# Edits to a minibinder against phosphoglycerate mutase

The target was phosphoglycerate mutase from Pseudomonadota.

Target sequence: MDLILWRHAEAEPGEPDRGRRLTSKGLKQAERIAAWLESRLPDTTRILVSPADRAQQTALALGRKFRTVDELAPGMGVAALLAAAGWPDSREPVLVVGHQPTLGEAAALLLSGEAASWPVKKGALWWLSTRTRGGTTVVTLKVAIGPDLV

Starting binder sequence: SEEEKIRELEQALRYFEALLKMAKNKKEREEAPIYLLKSMKRIKKRGGVSPEEIEEIFKKAIEIAERYSKQ

The predicted pose of the binder on its target:
Amino acid sequence: MDLILWRHAEAEPGEPDRGRRLTSKGLKQAERIAAWLESRLPDTTRILVSPADRAQQTALALGRKFRTVDELAPGMGVAALLAAAGWPDSREPVLVVGHQPTLGEAAALLLSGEAASWPVKKGALWWLSTRTRGGTTVVTLKVAIGPDLV
Amino acid sequence: SEEEKIRELEQALRYFEALLKMAKNKKEREEAPIYLLKSMKRIKKRGGVSPEEIEEIFKKAIEIAERYSKQ
């Protein structure tokens, strides 16, 4: 199973939190990562997006259909993310567009096996791959990349 | 093999405990057992899991859950 963790791009400050929109810079960040994904993200990928406006705007840069799932909303945890993604049993790749600290906590758990909070920059993505071999799920980091590098 | 089964069981329990440790609310604490059950179902499909091994995993899971239920 492939799991791609994509943090929403830079957003305006303000209230209500759910309604915060991307900055002009944030829109460009989302476009750069979306362009990078275009030739790399399989067509069968299930795309799951936080209901927060900033995550919705980030995902829109992909130009693909996606599902809005409450399990990815701000304040939701790693267990909700993993359940929504169908980890580790999904046959299709899964891309989630969500928030810190949850994405960094998911990356830390899956790659290290420990509870930790790893930094994921705004607009950045972490692409994880897993295989079950000999009864063990092995997790590999394929790439961690930010909009500044694409 | 039994080594593979042991590794899977240990990984499942480690993830279960980490999920409980990171949980921020009741809903997240309730999702952690669901992950453990899915992992045990996958292990069971491979066979070679005795009733005693299943009972031991549940016993350890209960001990772990009790450590985090006092918050």
């Amino acid at each position: 199973m492939d799991l791609i963790l994509w943090r929403h791009a830079e957003a305006e400050p303000g209230e209500p939190d759910r309604g915060r929109r991307l900055t002009s810079k944030g829109l460009k960040q989302a476009e750069r990562i979306a362009a990078w994904l275009e030739s790399r993200l399989p067509d069968t990928t299930r795309i799951l997006v936080s209901p927060a406006d900033r995550a919705q705007q980030t995902a829109l840069a992909l130009g693909r259909k996606f599902r809005t799932v409450d399990e990815l909303a701000p304040g939701m945890g790693v267990a909700a993310l993993l359940a929504a993604a169908g980890w580790p049993d999904s046959r299709e790749p899964v891309l989630v567009v969500g928030h810190q600290p949850t994405l960094g906590e998911a990356a830390a758990l899956l790659l290290s096996g420990e509870a930790a909070s790893w930094p994921v920059k705004k607009g950045a993505l972490w692409w994880l791959s897993t295989r079950t071999r000999g009864g063990t799920t092995v997790v590999t980091l394929k790439v961690a990349i930010g909009p500044d590098l694409v | 093999s039994e080594e593979e089964k042991i590794r899977e069981l240990e990984q499942a329990l480690r993830y279960f405990e980490a999920l409980l440790k990171m949980a921020k609310n009741k809903k997240e604490r309730e999702e952690a057992p669901i992950y453990l059950l899915k992992s045990m179902k996958r292990i069971k499909k491979r066979g070679g899991v005795s009733p005693e091994e299943i009972e031991e995993i549940f016993k350890k899971a209960i001990e772990i859950a009790e450590r985090y239920s006092k918050q």

All structures and binding outcomes described here came from computational prediction rather than measurement.

## Mutant 1

Following Glu8→Met and Met22→Leu, both in binder helix 1, the complex showed improved predicted binding. The starting design had no reliable docking position. In the mutant, Met8 lay against target Gly135, and Leu22 against target Val78, Glu105, Leu109 and Ala115. These nonpolar contacts may have anchored the helix at two separate points. The mutant became the parent for subsequent edits.

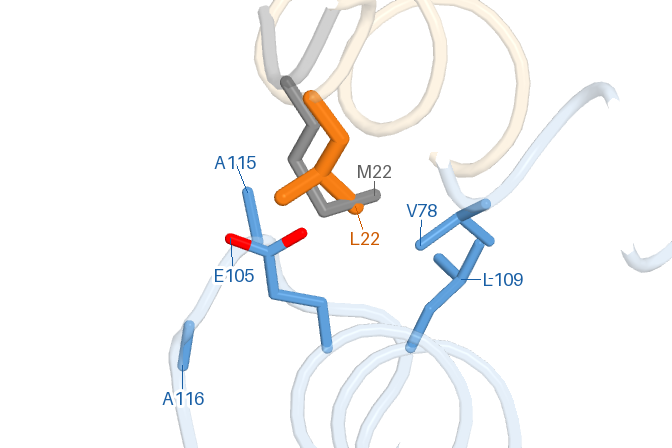
Met22→Leu near target Val78, Glu105, Leu109 and Ala115, with the old side chain gray, the new one orange and target residues blue. Here and below, any dashes link polar atoms that lie close in one sampled model; some don't hold up in repeat predictions, and the text doesn't count them.

## Mutant 2

In comparison to the parent, the binder carrying Tyr15→Phe (helix 1) and Glu28→Leu (helix 2) showed a large loss of predicted affinity, with no dependable placement. Tyr15 had only grazed target Trp87, Leu109, Leu110 and Gly113. Glu28 had contacted target Gly77, Ala79 and Ala80 and hydrogen-bonded to the Gly77 backbone. Leucine's side chain cannot make that bond, a possible cause, although neither edit was tested alone. The parent was retained.

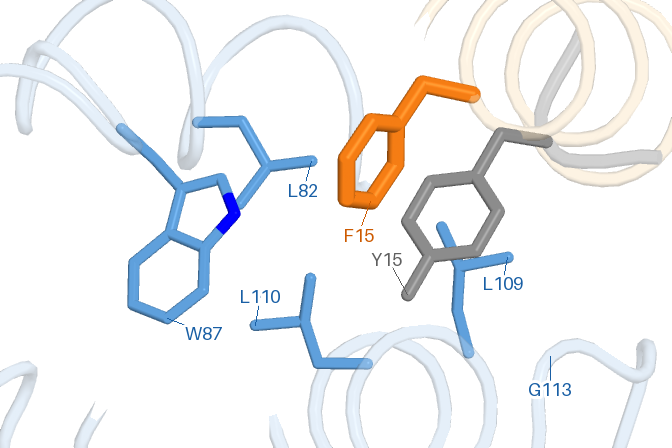
Tyr15→Phe beside target Trp87, Leu109 and Leu110.

## Mutant 3

Asn25→Asp (the loop after helix 1) with Glu28→Asp (helix 2) was likely neutral for predicted binding. Position 25 gave up only a marginal contact with target Met76. Asp28 stayed against target Gly77 and hydrogen-bonded to the backbone of Ala80 instead, so a shorter polar residue appeared adequate. Neither edit was kept.

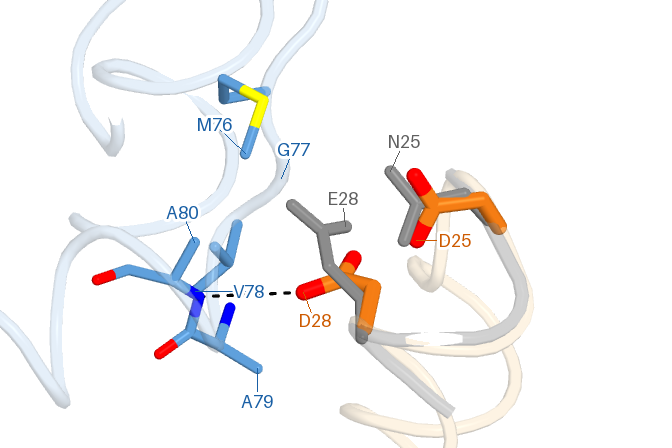
Glu28→Asp and Asn25→Asp near target Met76, Gly77 and Ala80.

## Mutant 4

Following Leu22→Tyr (helix 1) and Lys24→Ser (the adjoining loop), predicted binding was severely impaired and the docking became uncertain. Tyrosine may have been too bulky for the leucine's site among target Val78, Glu105, Leu109 and Ala115. Serine also lacked the charge and reach with which Lys24 had formed a salt bridge to target Glu105. Both edits were discarded.

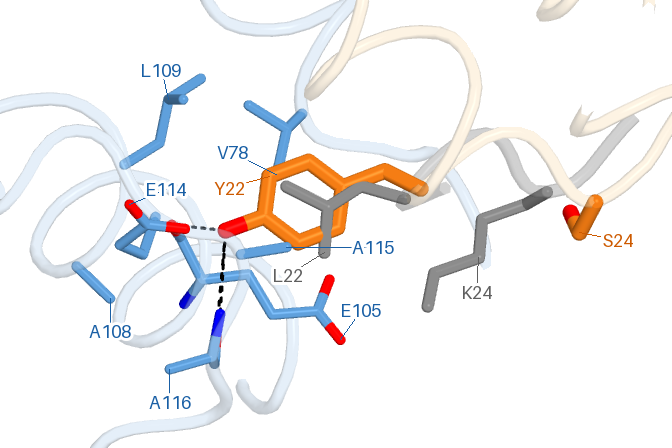
Leu22→Tyr and Lys24→Ser near target Val78, Glu105, Leu109 and Ala115.

## Mutant 5

Relative to the parent, the binder carrying Leu22→Phe (helix 1) and Arg46→Val (helix 2) lost much of its predicted affinity and had no reliable position. A second failure involving an aromatic residue at 22 suggested that this site suited a smaller aliphatic side chain. However, Arg46 had rested against target Gly135, and shortening it may also have mattered. The parent stood.

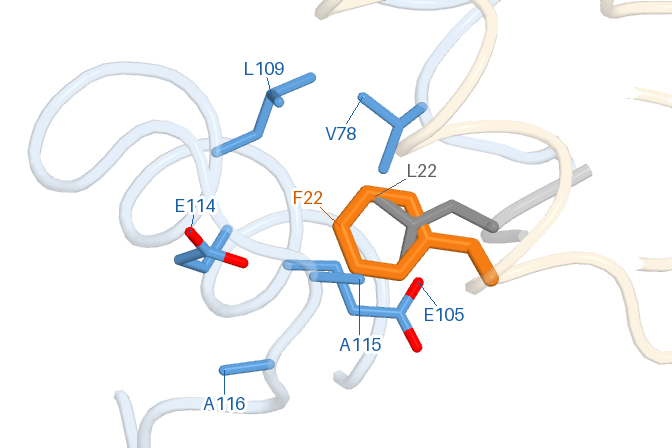
Leu22→Phe among target Val78, Glu105, Leu109 and Ala115.

## Mutant 6

Lys24→Glu with Asn25→His, both in the binder's first loop, was likely a major setback for predicted binding, and no convincing complex emerged. Asn25 had scarcely reached target Met76, whereas Lys24 had contacted target Gly77 and paired with Glu105. Replacing that attraction with like-charge repulsion was the more plausible cause. The pair was dropped.

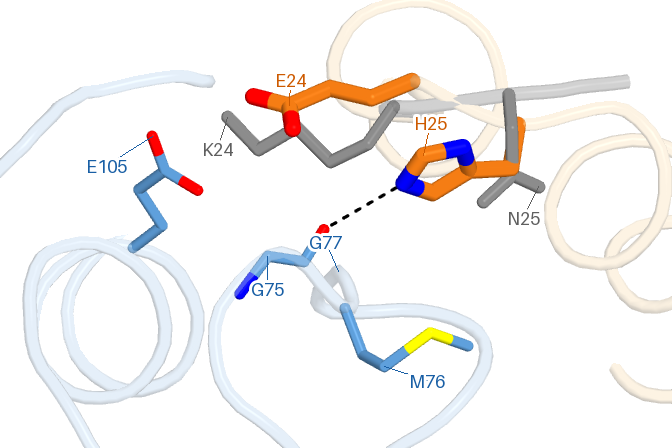
Lys24→Glu and Asn25→His near target Met76, Gly77 and Glu105.

## Mutant 7

Following Glu28→Gln and Ser39→Arg, both in helix 2, the modelled complex showed improved binding. Gln28 remained against target Gly77, but its hydrogen bond went to the backbone of Gly75; an amide, unlike a carboxylate, can donate such bonds. Ser39 had made no lasting contact, whereas the longer Arg39 lay against target Pro88 and formed a salt bridge with Asp89. Either change could have helped, and this mutant became the parent.

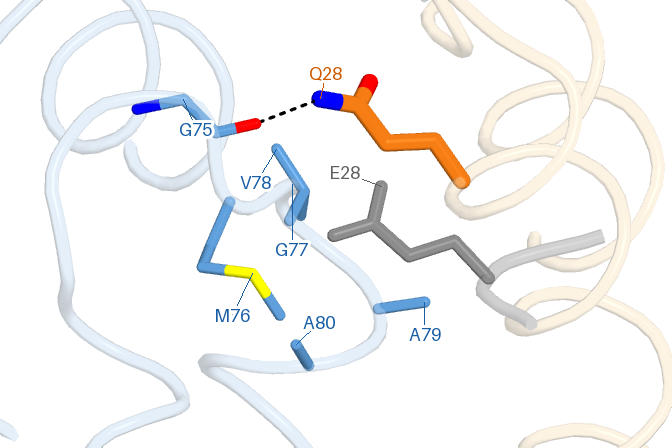
Glu28→Gln beside target Gly75, Met76 and Gly77.

## Mutant 8

In comparison to the parent, the binder carrying Gln11→Asn (helix 1) and Gln28→Tyr (helix 2) showed a steep loss of computed affinity and could not be placed reliably. Both glutamines had hydrogen-bonded to target backbone, Gln11 at Thr137 and Gln28 at Gly75. Asparagine may have been too short to preserve the first bond, and tyrosine too bulky for the second site. Neither edit was retained.

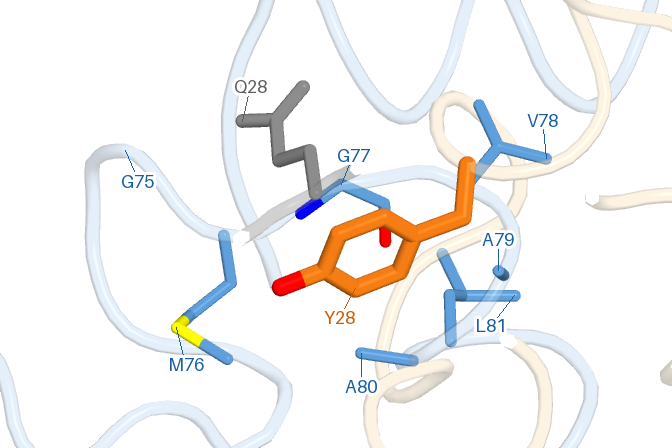
Gln28→Tyr, superimposed on the parent's pose, near target Gly75, Met76 and Gly77.

## Mutant 9

Glu31→Ala, in helix 2, was likely a large improvement in predicted binding. Glu31 had brushed target Met76, Gly77, Ala79 and Ala80, and Ala31 only brushed the last two. The gains appeared elsewhere: binder Gln28 reached target Met76, while binder Tyr35 settled against target Ala83 and hydrogen-bonded to the Trp87 backbone. Removing an unpaired charge beside this uncharged surface probably let helix 2 seat better. The edit was carried forward.

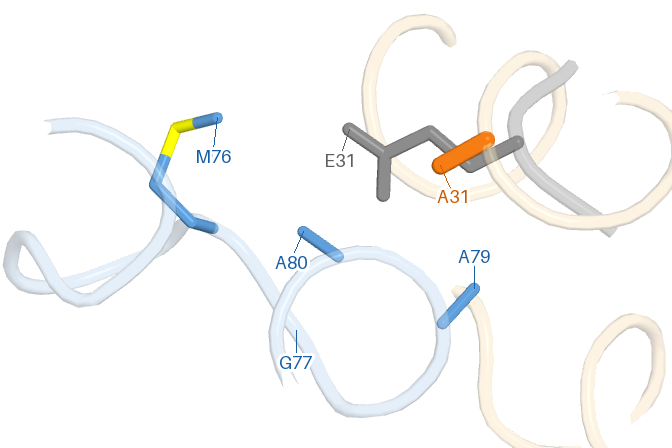
Glu31→Ala facing target Met76, Gly77, Ala79 and Ala80.

## Mutant 10

Following Ala18→Gln (helix 1) and Ala31→Ile, Lys38→Arg and Arg42→Phe (helix 2), predicted binding was essentially unchanged. Gln18 added a contact with target Glu114 and a hydrogen bond to the Ala115 backbone, Ile31 packed against target Ala79 and Ala80, and position 38 still only skimmed target Ala83. Phe42 touched target Asp89 but lost the salt bridge, and binder Tyr15 and Lys21 lost contact with target Leu110 and Ala115, respectively. Gains and losses may have cancelled, and the parent was kept.

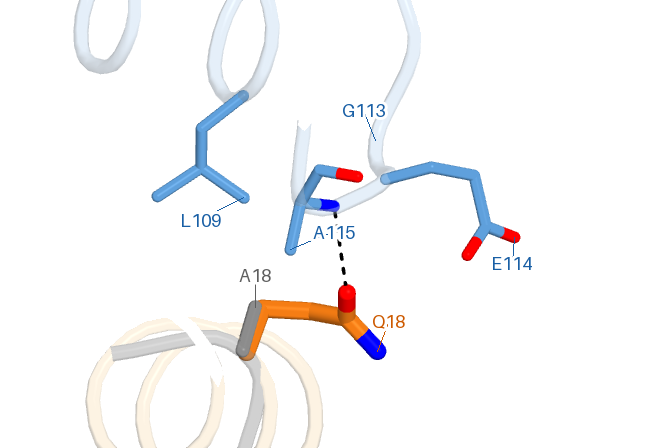
Ala18→Gln near target Leu109, Glu114 and Ala115.

## Mutant 11

Compared with the parent, the binder carrying Glu4→Asp (helix 1) and Pro33→Ile (helix 2) showed a gain in predicted affinity. The contacts did not explain it: position 4 still lay against target Gly134 and Gly135, position 33 made no persistent contact, and binder Tyr15 lost touch with target Leu110. Removing a proline, which lacks the backbone NH used in helical hydrogen bonding, may have steadied helix 2. Both edits were adopted.

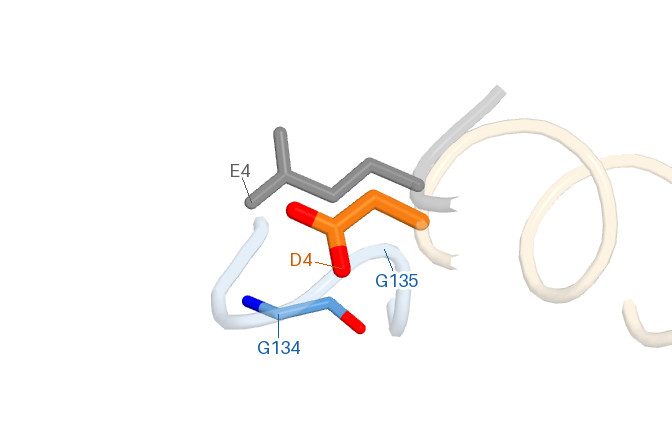
Glu4→Asp beside target Gly134 and Gly135.

## Mutant 12

Leu19→Lys, in helix 1, was likely a severe setback for predicted binding, leaving no trustworthy pose. Leu19 had sat against target Val78, Ala79 and Leu109. These nonpolar side chains offered no partner for lysine's charge, which was probably costly to bury. Leucine was retained.

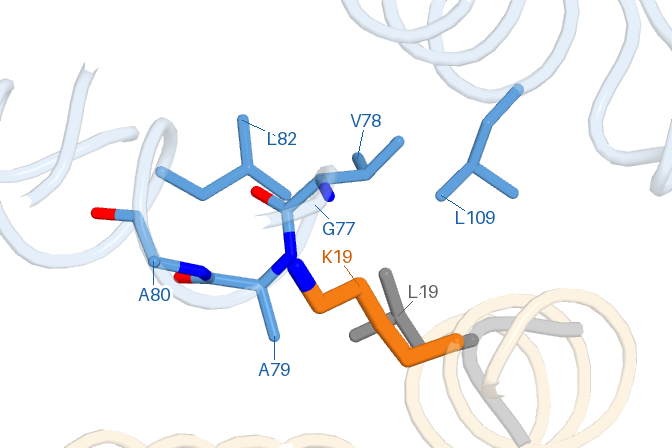
Leu19→Lys, superimposed on the parent's pose, among target Val78, Ala79 and Leu109.

## Mutant 13

Following Glu55→Ala, in helix 3, the complex showed about the same predicted binding. Neither residue made lasting contact with the target, consistent with a position outside the interface. The edit was not kept.

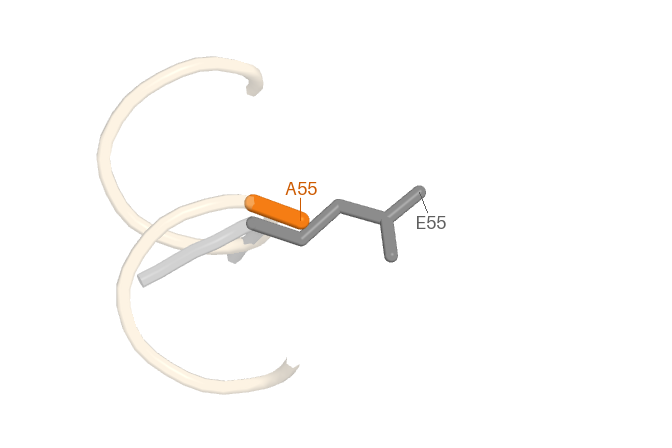
Glu55→Ala, with no target residue near enough to be drawn.

## Mutant 14

In comparison to the parent, the binder carrying Leu19→Tyr and Lys21→Met, both in helix 1, showed a loss of predicted affinity. Tyr19 kept leucine's partners and added target Leu82, while Met21 touched target Ala115 as lysine had. Binder Ala18 and Tyr35 also gained contacts, with target Leu109 and Ala79, respectively. Lost contacts therefore did not explain the decline, though tyrosine's bulk or hydroxyl may have suited the nonpolar site poorly. The parent remained.

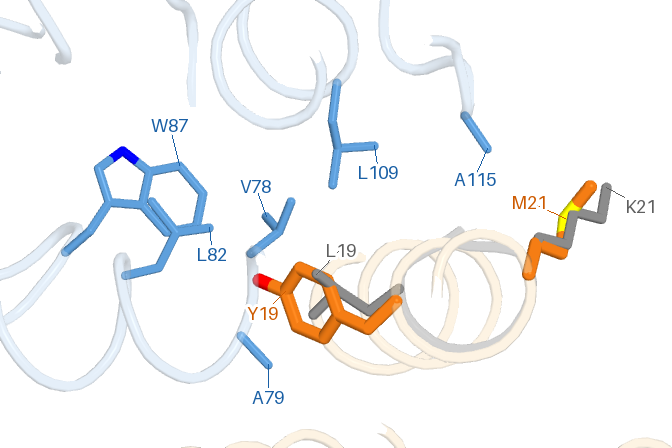
Leu19→Tyr and Lys21→Met near target Val78, Leu82, Leu109 and Ala115.

## Mutant 15

The combination of Lys5→Arg, Tyr15→Leu and Ala18→Gly (helix 1) with Gly48→Pro (the loop after helix 2) was likely an improvement in predicted binding. Leu15 kept tyrosine's contacts with target Trp87 and Leu109 and added Leu82, and binder Leu22 regained contact with target Leu109. Position 18 remained marginal, and positions 5 and 48 made no sustained contact. Better hydrophobic packing was a plausible explanation, but no edit was isolated. All four passed into the new parent.

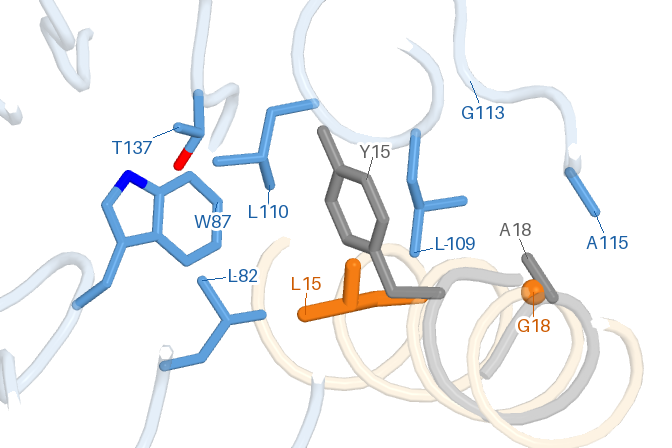
Tyr15→Leu and Ala18→Gly near target Leu82, Trp87, Leu109 and Ala115.

## Mutant 16

Following Tyr35→Glu and Arg42→Tyr, both in helix 2, predicted binding was greatly impaired and the binder's position became unreliable. Tyr35 had covered target Leu82 and Ala83 and hydrogen-bonded to the Trp87 backbone, and Arg42 had paired with target Asp89. Because mutant 10 had tolerated losing that salt bridge, replacing the ring at 35 with a charge seemed the likelier cause. Both edits were rejected.

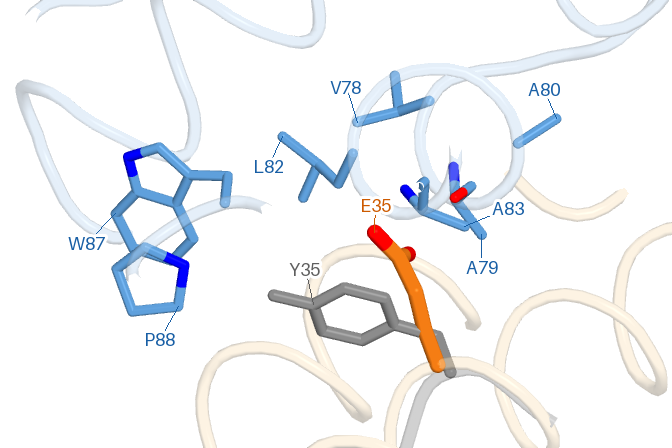
Tyr35→Glu, superimposed on the parent's pose, near target Leu82, Ala83 and Trp87.

## Mutant 17

Relative to the parent, the binder carrying Asp4→Glu (helix 1) and Lys27→Ser (helix 2) showed no appreciable change in expected affinity. Either acidic residue at 4 lay against target Gly134 and Gly135. Ser27 lost lysine's contact with target Met76, which appeared dispensable. The parent was kept.

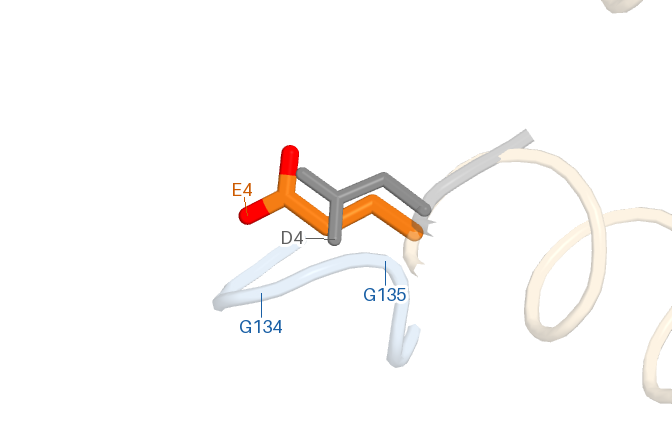
Asp4→Glu next to target Gly134 and Gly135.

## Mutant 18

Gln11→Leu, in helix 1, was likely a major setback for predicted binding, with no credible docking. Gln11 had rested against target Thr136 and Thr137 and hydrogen-bonded to the Thr137 backbone. Leucine could not supply that bond. Together with the asparagine in mutant 8, this suggested a need for both glutamine's amide and its length. The edit was discarded.

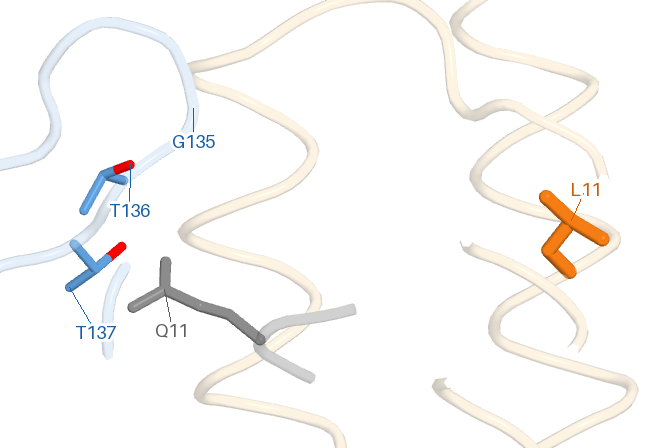
Gln11→Leu, superimposed on the parent's pose, beside target Gly135, Thr136 and Thr137.

## Final design

Mutant 15 was the best design overall, with a confidently modelled interface and far better predicted binding than the start.

Final binder sequence: SEEDRIRMLEQALRLFEGLLKLAKNKKQREAAIIYLLKRMKRIKKRGPVSPEEIEEIFKKAIEIAERYSKQ

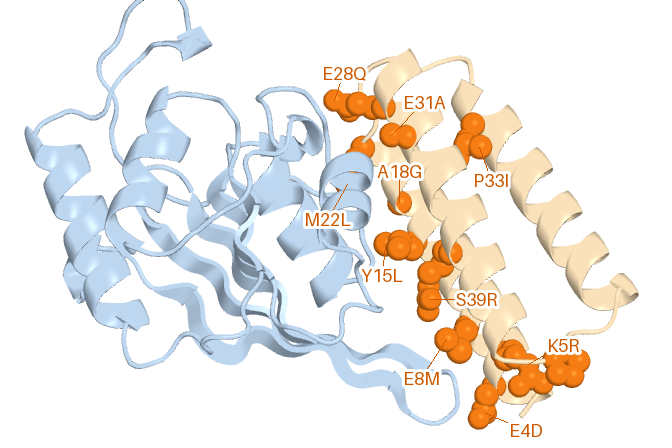
The final complex, with the target pale blue, the binder pale orange and side chains that differ from the start as orange spheres.

## What the predictions favored

The predictions favored leucines at binder positions 15, 19 and 22, covering the hydrophobic target surface formed by Val78, Ala79, Leu82, Trp87, Leu109 and Ala115. Binder Tyr35 extended this cover to target Ala83 and bonded to the Trp87 backbone, while a small, uncharged residue at 31 appeared to help helix 2 settle.

Around that core, they favored polar side chains able to reach target backbone: binder Gln11 for Thr137, and a residue such as Gln28 for the stretch around Gly75. Basic binder residues met the target's acids, Lys24 pairing with Glu105, and Arg39 and Arg42 with Asp89, although the Arg42 bridge seemed replaceable. Binder Asp4, Arg7 and Met8 lay along the target's Gly134–Gly135 loop.

The clearest changes to avoid, each tested alone, were lysine at binder position 19, leucine at 11 and glutamate at 31. Evidence from paired edits also argued against aromatic residues at 19 and 22, leucine or tyrosine at 28, glutamate at 35 and loss of the positive charge at 24. Additional contacts did not by themselves ensure better predicted binding.